The target is Ubiquitin-related modifier 1.

Target sequence: MSITVDVEFSGGLELIMKDKVRQATVSLPATADGKPTTVRQVILYVRDNLVADKPQLFSTENTVRPGVLVMINDSDWEVEGENDYQVQDKDKVLFISTMHGG

Starting antibody Fv, with VH and VL each numbered sequentially: VH: QITLKESGPTLVKPTQTLTLTCTFSGFSVSDKYVFASWIRQPPGKALEWLASIITETMKDNNPSLKSRLTVTKDTSKNQVVLTMTNMDPVDTATYYCARDDLKYYPSNTFEIWGQGTLVTVSS VL: DIQMTQSPSSLSTSVGDRVTITCRASQDIDDSVAWYQQKPGKAPKLLIYAADNLQSGVASRFSGSGSGTDFTFTISSLQPEDVATYFCQQSYDYPVTFGQGTKLEIK

Predicted complex (target, then binder):
């Protein structure tokens, strides 16, 4: 069983993506290692498959870089459980770069 | 036509709290791509960024002024509000609000500014 | 904090001349630079973003270049309406900082 998640990049983050895409659809298994797939797996997929250049501007080892804001269905991920949010089919995840560096 | 307009007192005494309002026209302050920012300019000096807000959980203050600043959105009035405590004569400046449309620009690209309002802090 | 140092601090030149203003960052900021024009008593106006992108509605005589620490803003042929102060701004790291400005005048 798979789920699809729509991802979007803004605030300049699109400039480091393959083909400078602003939007993409990500297909992931609904479970990983017997556990529901979370937004962390979306982040790792983006890092490994959609980032073309300077991956440190998007992510650390296992999550987004501190200057990247995450909105899940127009809600700040902080109120949704951050990396542990269990993604649902057709969820929309927006990544916004607010700072560079680091 | 998109415009921003700052409003509030022009004269404040030392130690008082300044409250400034930025009123947005021609678009919604609740747009998920729009950062609203406050920037000031002391007479004859460089611009200084003060604070930015998208949502109540996605906002930042200049660390040099950290606890003196509060920035909030009032979506029902299409406004952004800056509060700055313990005003001092060195805070005399023109205060601007500005927006950054993250759909089209890198972050912290201030593509539209209000006209600004001069706030004088004096006894 | 990242310091943005502009040069020159003031410049007086003639209509039709090429104007060059530089901005140096205290650390590598990639291309995270914007340039603004500010006329007396007015708010800044965005001219250039991401080092070399011309803002919509801005005259083509304005341009920008550079990456890393050294950035250049150019007016290819100075016009009378270009009398203003010009600022660079970095958006690479927190807090956002601006250059001290370059005052441009016509002889």
């Amino acid at each position: 069983m798979s789920i699809t998640v729509d991802v979007e990049f803004s605030g300049g983050l699109e400039l480091i993506m393959k083909d400078k895409v602003r939007q993409a659809t990500v297909s992931l298994p609904a479970t990983a290692d017997g556990k529901p797939t979370t937004v962390r797996q979306v982040i790792l997929y983006v890092r490994d498959n959609l980032v073309a250049d300077k991956p440190q501007l998007f992510s650390t080892e296992n999550t987004v870089r501190p200057g990247v804001l995450v909105m899940i269905n127009d809600s700040d991920w902080e109120v949704e459980g951050e990396n542990d949010y269990q993604v649902q089919d057709k969820d929309k995840v927006l990544f916004i770069s607010t700072m560079h560096g680091g | 036509q998109i415009t921003l307009k700052e409003s509030g007192p022009t004269l404040v005494k030392p130690t008082q709290t300044l409250t400034l309002t930025c009123t947005f026209s021609g678009f919604s302050v609740s747009d998920k791509y729009v950062f609203a920012s406050w920037i000031r300019q002391p007479p004859g000096k460089a611009l200084e960024w003060l604070a930015s807000i998208i949502t109540e959980t996605m906002k930042d203050n200049n660390p040099s002024l950290k606890s003196r600043l509060t920035v909030t959105k009032d979506t029902s009035k299409n406004q952004v509000v800056l509060t700055m405590t313990n005003m001092d004569p060195v805070d005399t400046a023109t205060y601007y609000c500005a927006r950054d449309d993250l759909k089209y620009y890198p972050s912290n690209t201030f593509e539209i500014w209000g006209q600004g309002t001069l706030v004088t802090v004096s006894s | 904090d990242i310091q943005m140092t502009q040069s020159p601090s003031s410049l007086s030149t003639s209509v039709g001349d090429r104007v060059t203003i530089t901005c140096r960052a205290s650390q590598d900021i990639d291309d995270s630079v914007a340039w603004y024009q500010q006329k007396p008593g007015k708010a800044p106006k965005l001219l250039i973003y991401a080092a070399d992108n011309l803002q919509s509605g801005v005259a083509s005589r304005f341009s920008g270049s550079g990456s890393g620490t050294d950035f250049t803003f150019t007016i290819s042929s100075l016009q009378p309406e270009d009398v203003a102060t010009y600022f660079c701004q970095q958006s690479y790291d927190y807090p956002v900082t601006f250059g001290q400005g370059t005052k441009l005048e016509i002889k």

All structures and binding effects described here are computed predictions, not experimental measurements.

What does VH S107F + VL S32T + VL S91T do to the starting design? VH S107 lies against target T98 and hydrogen-bonds to the backbones of target G11 and T98, while both VL serines graze target H100.

Predicted binding is about the same, so the starting design remains the parent, the best design so far. VH F107 keeps the backbone bond to target G11 and still touches T98, but no longer hydrogen-bonds to it. The larger surface of the ring may offset that loss.

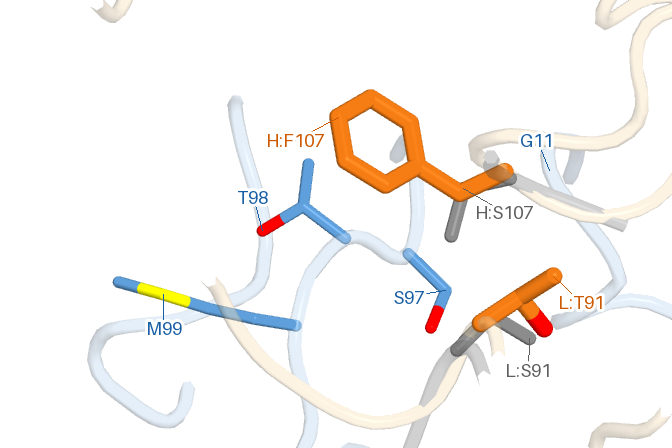
VH S107F + VL S91T near target G11, T98 and M99, with old side chains in gray, new ones in orange and target residues in blue. Dashes in these pictures mark polar contacts in a single prediction; only those that persist from model to model count as bonds in the text.

VH Y33 hydrogen-bonds to target E8 and rests against target E8 and L94. How does VH Y33A fare?

The mutation is computed to be unfavorable. No reliable binding arrangement emerges, so the new contacts are unknown. Alanine has neither the hydroxyl nor the ring, and probably cannot reach these residues on the target's strands.

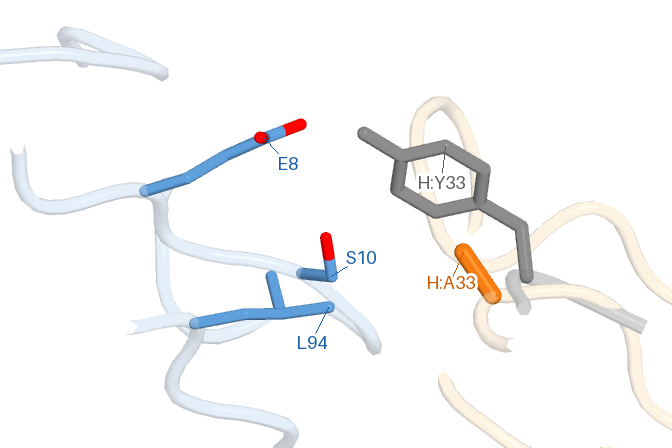
VH Y33A beside target E8, S10 and L94.

What about VH Y33H, at the same contact with target E8 and L94?

This is predicted to be harmless, though no improvement, and the parent stays. VH H33 preserves the hydrogen bond to target E8 and contact with both residues. In this setting, another polar ring seems able to stand in for tyrosine.

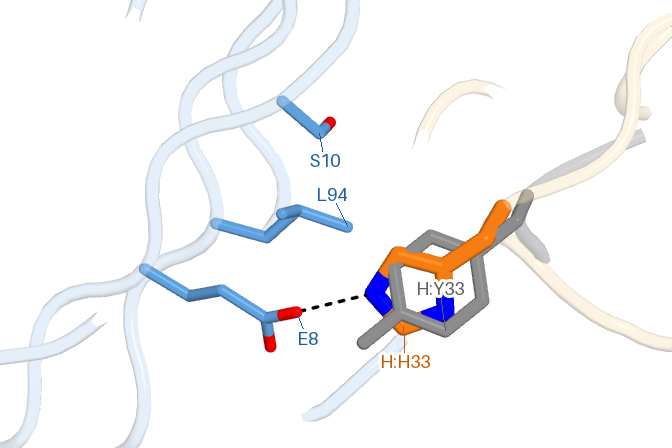
VH Y33H beside target E8, S10 and L94.

What follows from VH Y105L + VL Y92Q + VL Y94V? VH Y105 skims target G11 and G12. In CDR-L3, VL Y92 leans on target H100 and shares a backbone hydrogen bond with it, while VL Y94 meets target M99.

Computed binding hardly moves, and the mutations are not kept. VL Q92 retains the backbone bond but loses the packing. VL V94 touches target M99 and G102 and adds a backbone bond to H100, while VH L105 remains peripheral. Gains and losses along the target's tail may cancel.

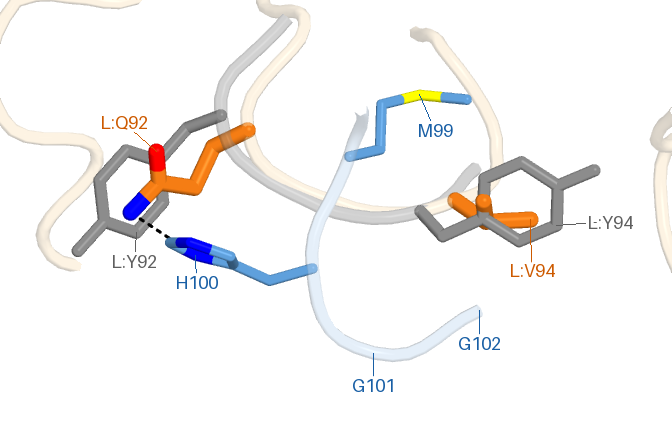
VL Y92Q + VL Y94V along target M99, H100, G101 and G102.

VH M58, in CDR-H2, sits against target L69 and D76, whereas VH F35 only brushes target T98 and VL S91 target H100. What is the effect of VH F35M + VH M58F + VL S91G?

Predicted binding is stronger, and this design becomes the parent. VH F58 spreads across target G67, V68, L69 and T98. Nearby, VH I54 gains contact with target L69, and VH T55 a hydrogen bond to target D76. VH M35 and VL G91 make little or no contact. An aromatic ring fitting a largely nonpolar patch is a plausible explanation, but the three contributions cannot be separated.

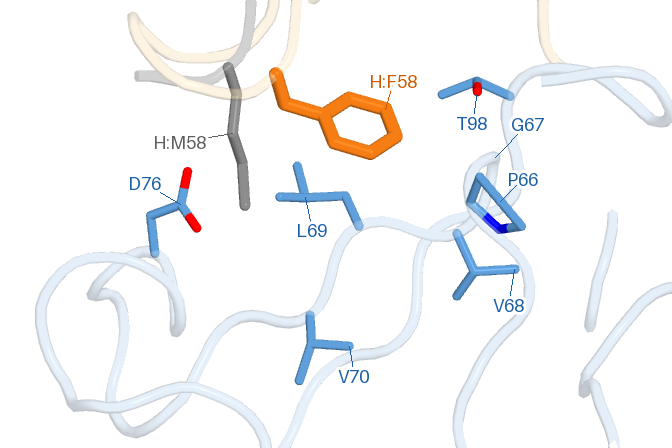
VH M58F among target G67, V68, L69, D76 and T98.

How does this parent respond to VH S107R, which replaces the CDR-H3 serine bonded to the backbones of target G11 and T98?

Computed binding goes down. VH R107 keeps those bonds, stretches along target S97 through H100 and hydrogen-bonds to H100, but neighboring VH N108 loses its bond to the target T98 backbone. Phenylalanine was tolerated here in an earlier combination, so the cost may come from confining a charged, flexible side chain more than from size alone.

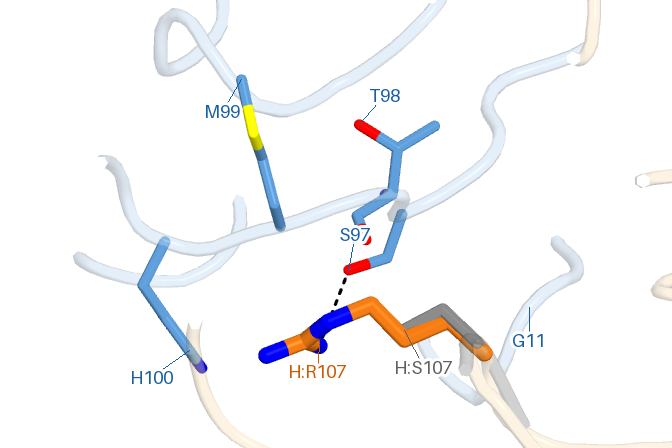
VH S107R with target G11, S97, T98, M99 and H100.

VL S32, in CDR-L1, has no lasting contact with the target in this parent. What happens with VL S32A?

Predicted binding is essentially unchanged, and serine stays. VL A32 just reaches target H100, and VL Y92 picks up contact with target G101. The serine hydroxyl appears to contribute little.

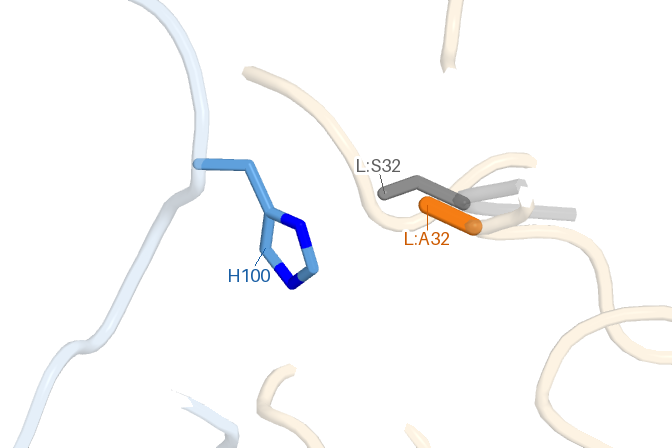
VL S32A near target H100.

And VL G91H, which puts a ring where glycine lightly touches target T98 and M99?

The mutation is computed to be neutral and is not carried forward. VL H91 only grazes target M99. VH S107 shifts its hydrogen bond from the backbone of target T98 to that of M99, VH N108 loses its bond to target T98, and VL V96 meets target M99. The surroundings seem to absorb the ring by trading contacts.

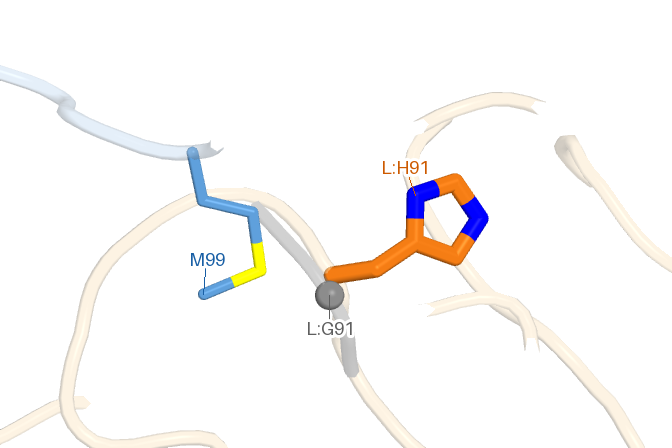
VL G91H next to target M99.

What does VH Y33H do in the current parent, where the tyrosine still bonds to target E8 and lies against E8 and L94?

Here it is expected to hurt. VH H33 hydrogen-bonds to target E8 and S10 and touches L94, but no longer packs against E8. VH S107 also gains a bond to the target S97 backbone. On the starting design, histidine kept the packing against target E8, so losing it may explain the difference. A mutation tolerated in one background need not be tolerated in another.

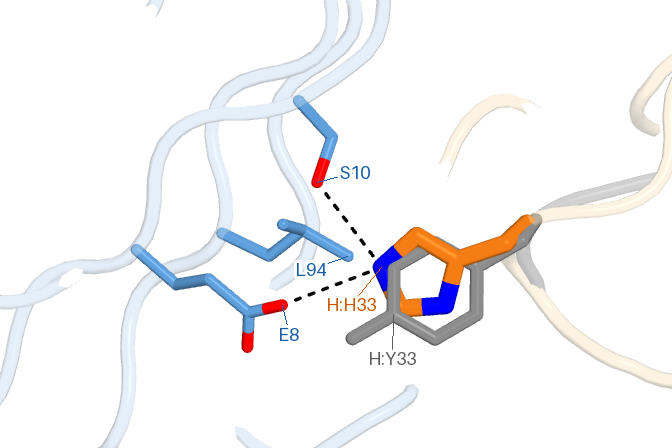
VH Y33H with target E8, S10 and L94.

VL S32G removes a side chain that makes no consistent contact with the target. What is the result?

Computed binding stays level, and the parent is retained. VL G32 does not engage the target either. Together with the alanine and threonine designs, this suggests that the position is indifferent among small residues.

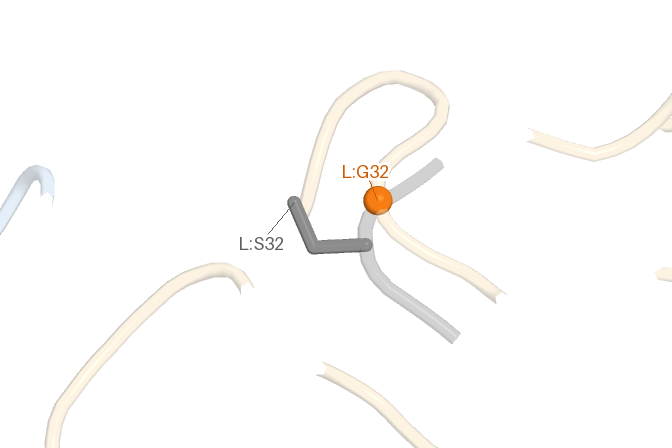
VL S32G, with no target residue close enough to be drawn.

VH D60, in CDR-H2, also lacks a stable partner on the target. How does VH D60Y compare with the parent?

It is predicted to be helpful, and the design becomes the new parent. VH Y60 hydrogen-bonds to target T98 and settles against T98 and M99, while VH K32 gains contact with target M71. Tyrosine probably spans a gap that the short aspartate could not, offering a hydroxyl to the threonine and a nonpolar face to the methionine.

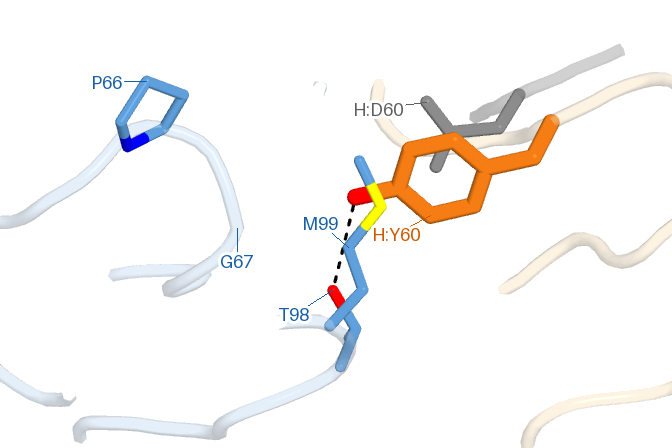
VH D60Y near target P66, G67, T98 and M99.

What comes of VH E111D, at a CDR-H3 position that has no regular contact with the target?

There is no appreciable change in predicted binding, so glutamate is kept. VH D111 likewise stays clear of the target. Shortening the side chain while preserving its charge presumably leaves the interface undisturbed.

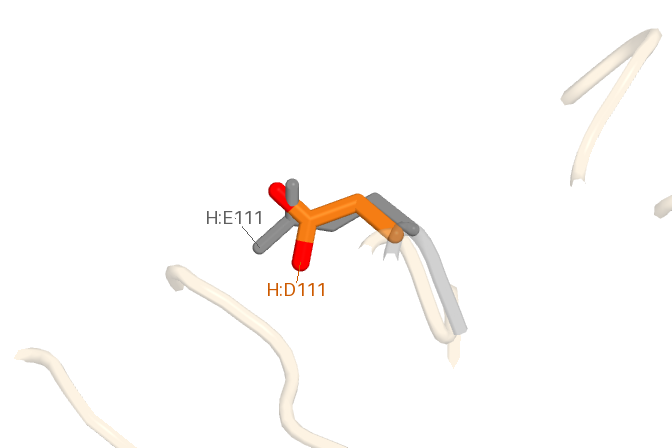
VH E111D, with no target residue within drawing range.

VH K32, in CDR-H1, forms a salt bridge with target D74 and lies along target M71, D74 and L94. What does VH K32M do?

Predicted binding is weaker. VH M32 touches the same residues but cannot form the salt bridge. Elsewhere, VL Y94 gains a hydrogen bond to the target T98 backbone, and VL D93 loses one to target G101. Since the local packing survives, the missing positive charge is the likeliest cause.

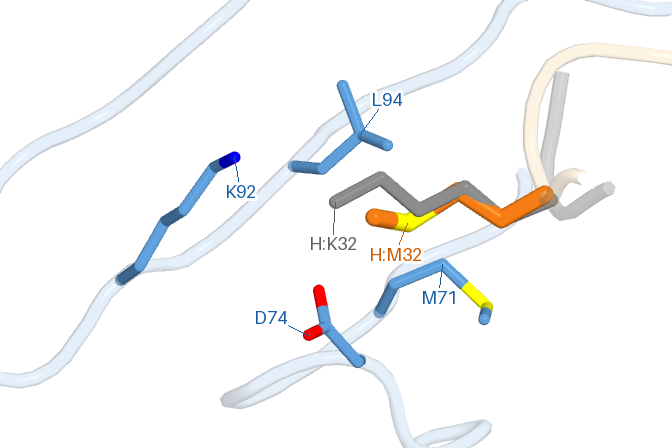
VH K32M facing target M71, D74 and L94.

What if that lysine, paired with target D74 and touching M71 and L94, undergoes VH K32E instead?

This too is computed to be unfavorable, and lysine stays. VH E32 loses the packing and brings a negative charge close to target D74, where repulsion is likely. VL D93 again loses its bond to target G101. Both replacements point to a preference for positive charge here.

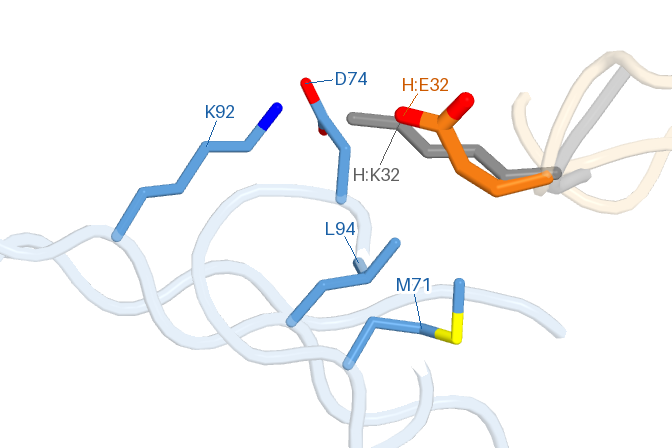
VH K32E facing target M71, D74 and L94.

VH I54, in CDR-H2, rests on target L69. What is the effect of moving its branch point with VH I54L?

Computed binding goes up, and the mutation is kept. VH L54 contacts target T98 instead. VH M35 also reaches target T98, VH Y33 meets target I96, and VL D30 hydrogen-bonds to target H100. In exchange, VH T55 loses its bond to target D76, and VH K32 and Y33 lose packing against target D74 and E8 respectively, while keeping their polar links. Leucine's shape may let the whole interface settle into a better fit.

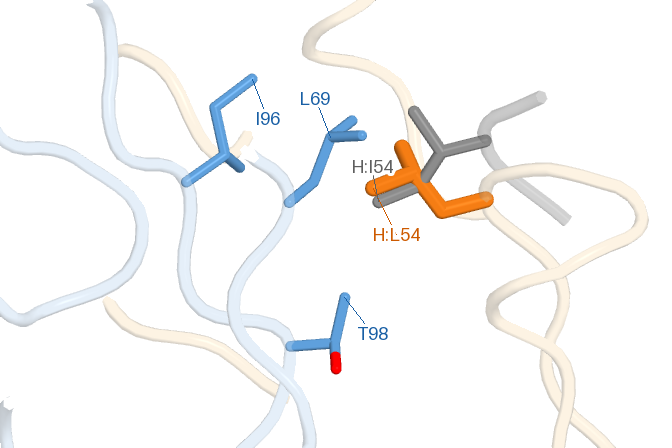
VH I54L among target L69, I96 and T98.

The best design overall carries VH F35M + VH I54L + VH M58F + VH D60Y + VL S91G. Its predicted binding is far stronger than that of the starting design, and its interface is modelled with confidence.

Its sequence: VH: QITLKESGPTLVKPTQTLTLTCTFSGFSVSDKYVMASWIRQPPGKALEWLASILTETFKYNNPSLKSRLTVTKDTSKNQVVLTMTNMDPVDTATYYCARDDLKYYPSNTFEIWGQGTLVTVSS VL: DIQMTQSPSSLSTSVGDRVTITCRASQDIDDSVAWYQQKPGKAPKLLIYAADNLQSGVASRFSGSGSGTDFTFTISSLQPEDVATYFCQQGYDYPVTFGQGTKLEIK

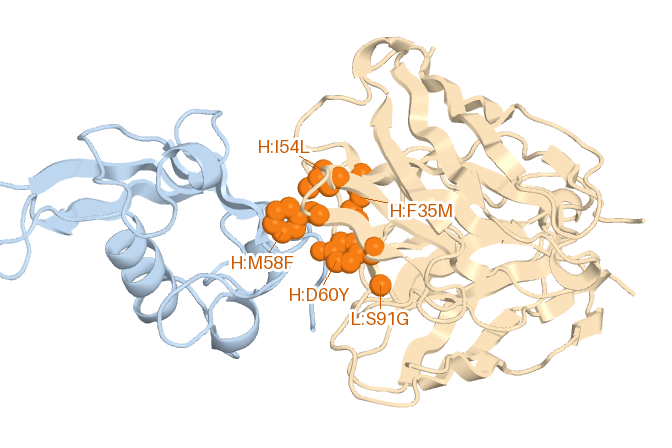
The whole final complex, with the target in pale blue, the binder in pale orange and side chains that differ from the start as orange spheres.

Against this target, the predictions favor surrounding target T98 and its neighbors with nonpolar and aromatic side chains: leucine at VH 54, tyrosine at VH 60 and, though neither was tested alone, phenylalanine at VH 58 and methionine at VH 35. They also favor lysine at VH 32 opposite target D74, and a hydrogen-bonding ring, preferably tyrosine, at VH 33 beside target E8 and L94.

Backbone hydrogen bonds support the rest of the modelled interface, from VH L102 and S107 to target G11 and from VL Y92 to target H100 and G101, alongside a salt bridge from VL D30 to target K54. The changes to avoid are removing or reversing the charge at VH 32, shrinking VH 33 and placing arginine at VH 107. The single mutations tried at VL 32, VL 91 and VH 111 offer little predicted gain or loss.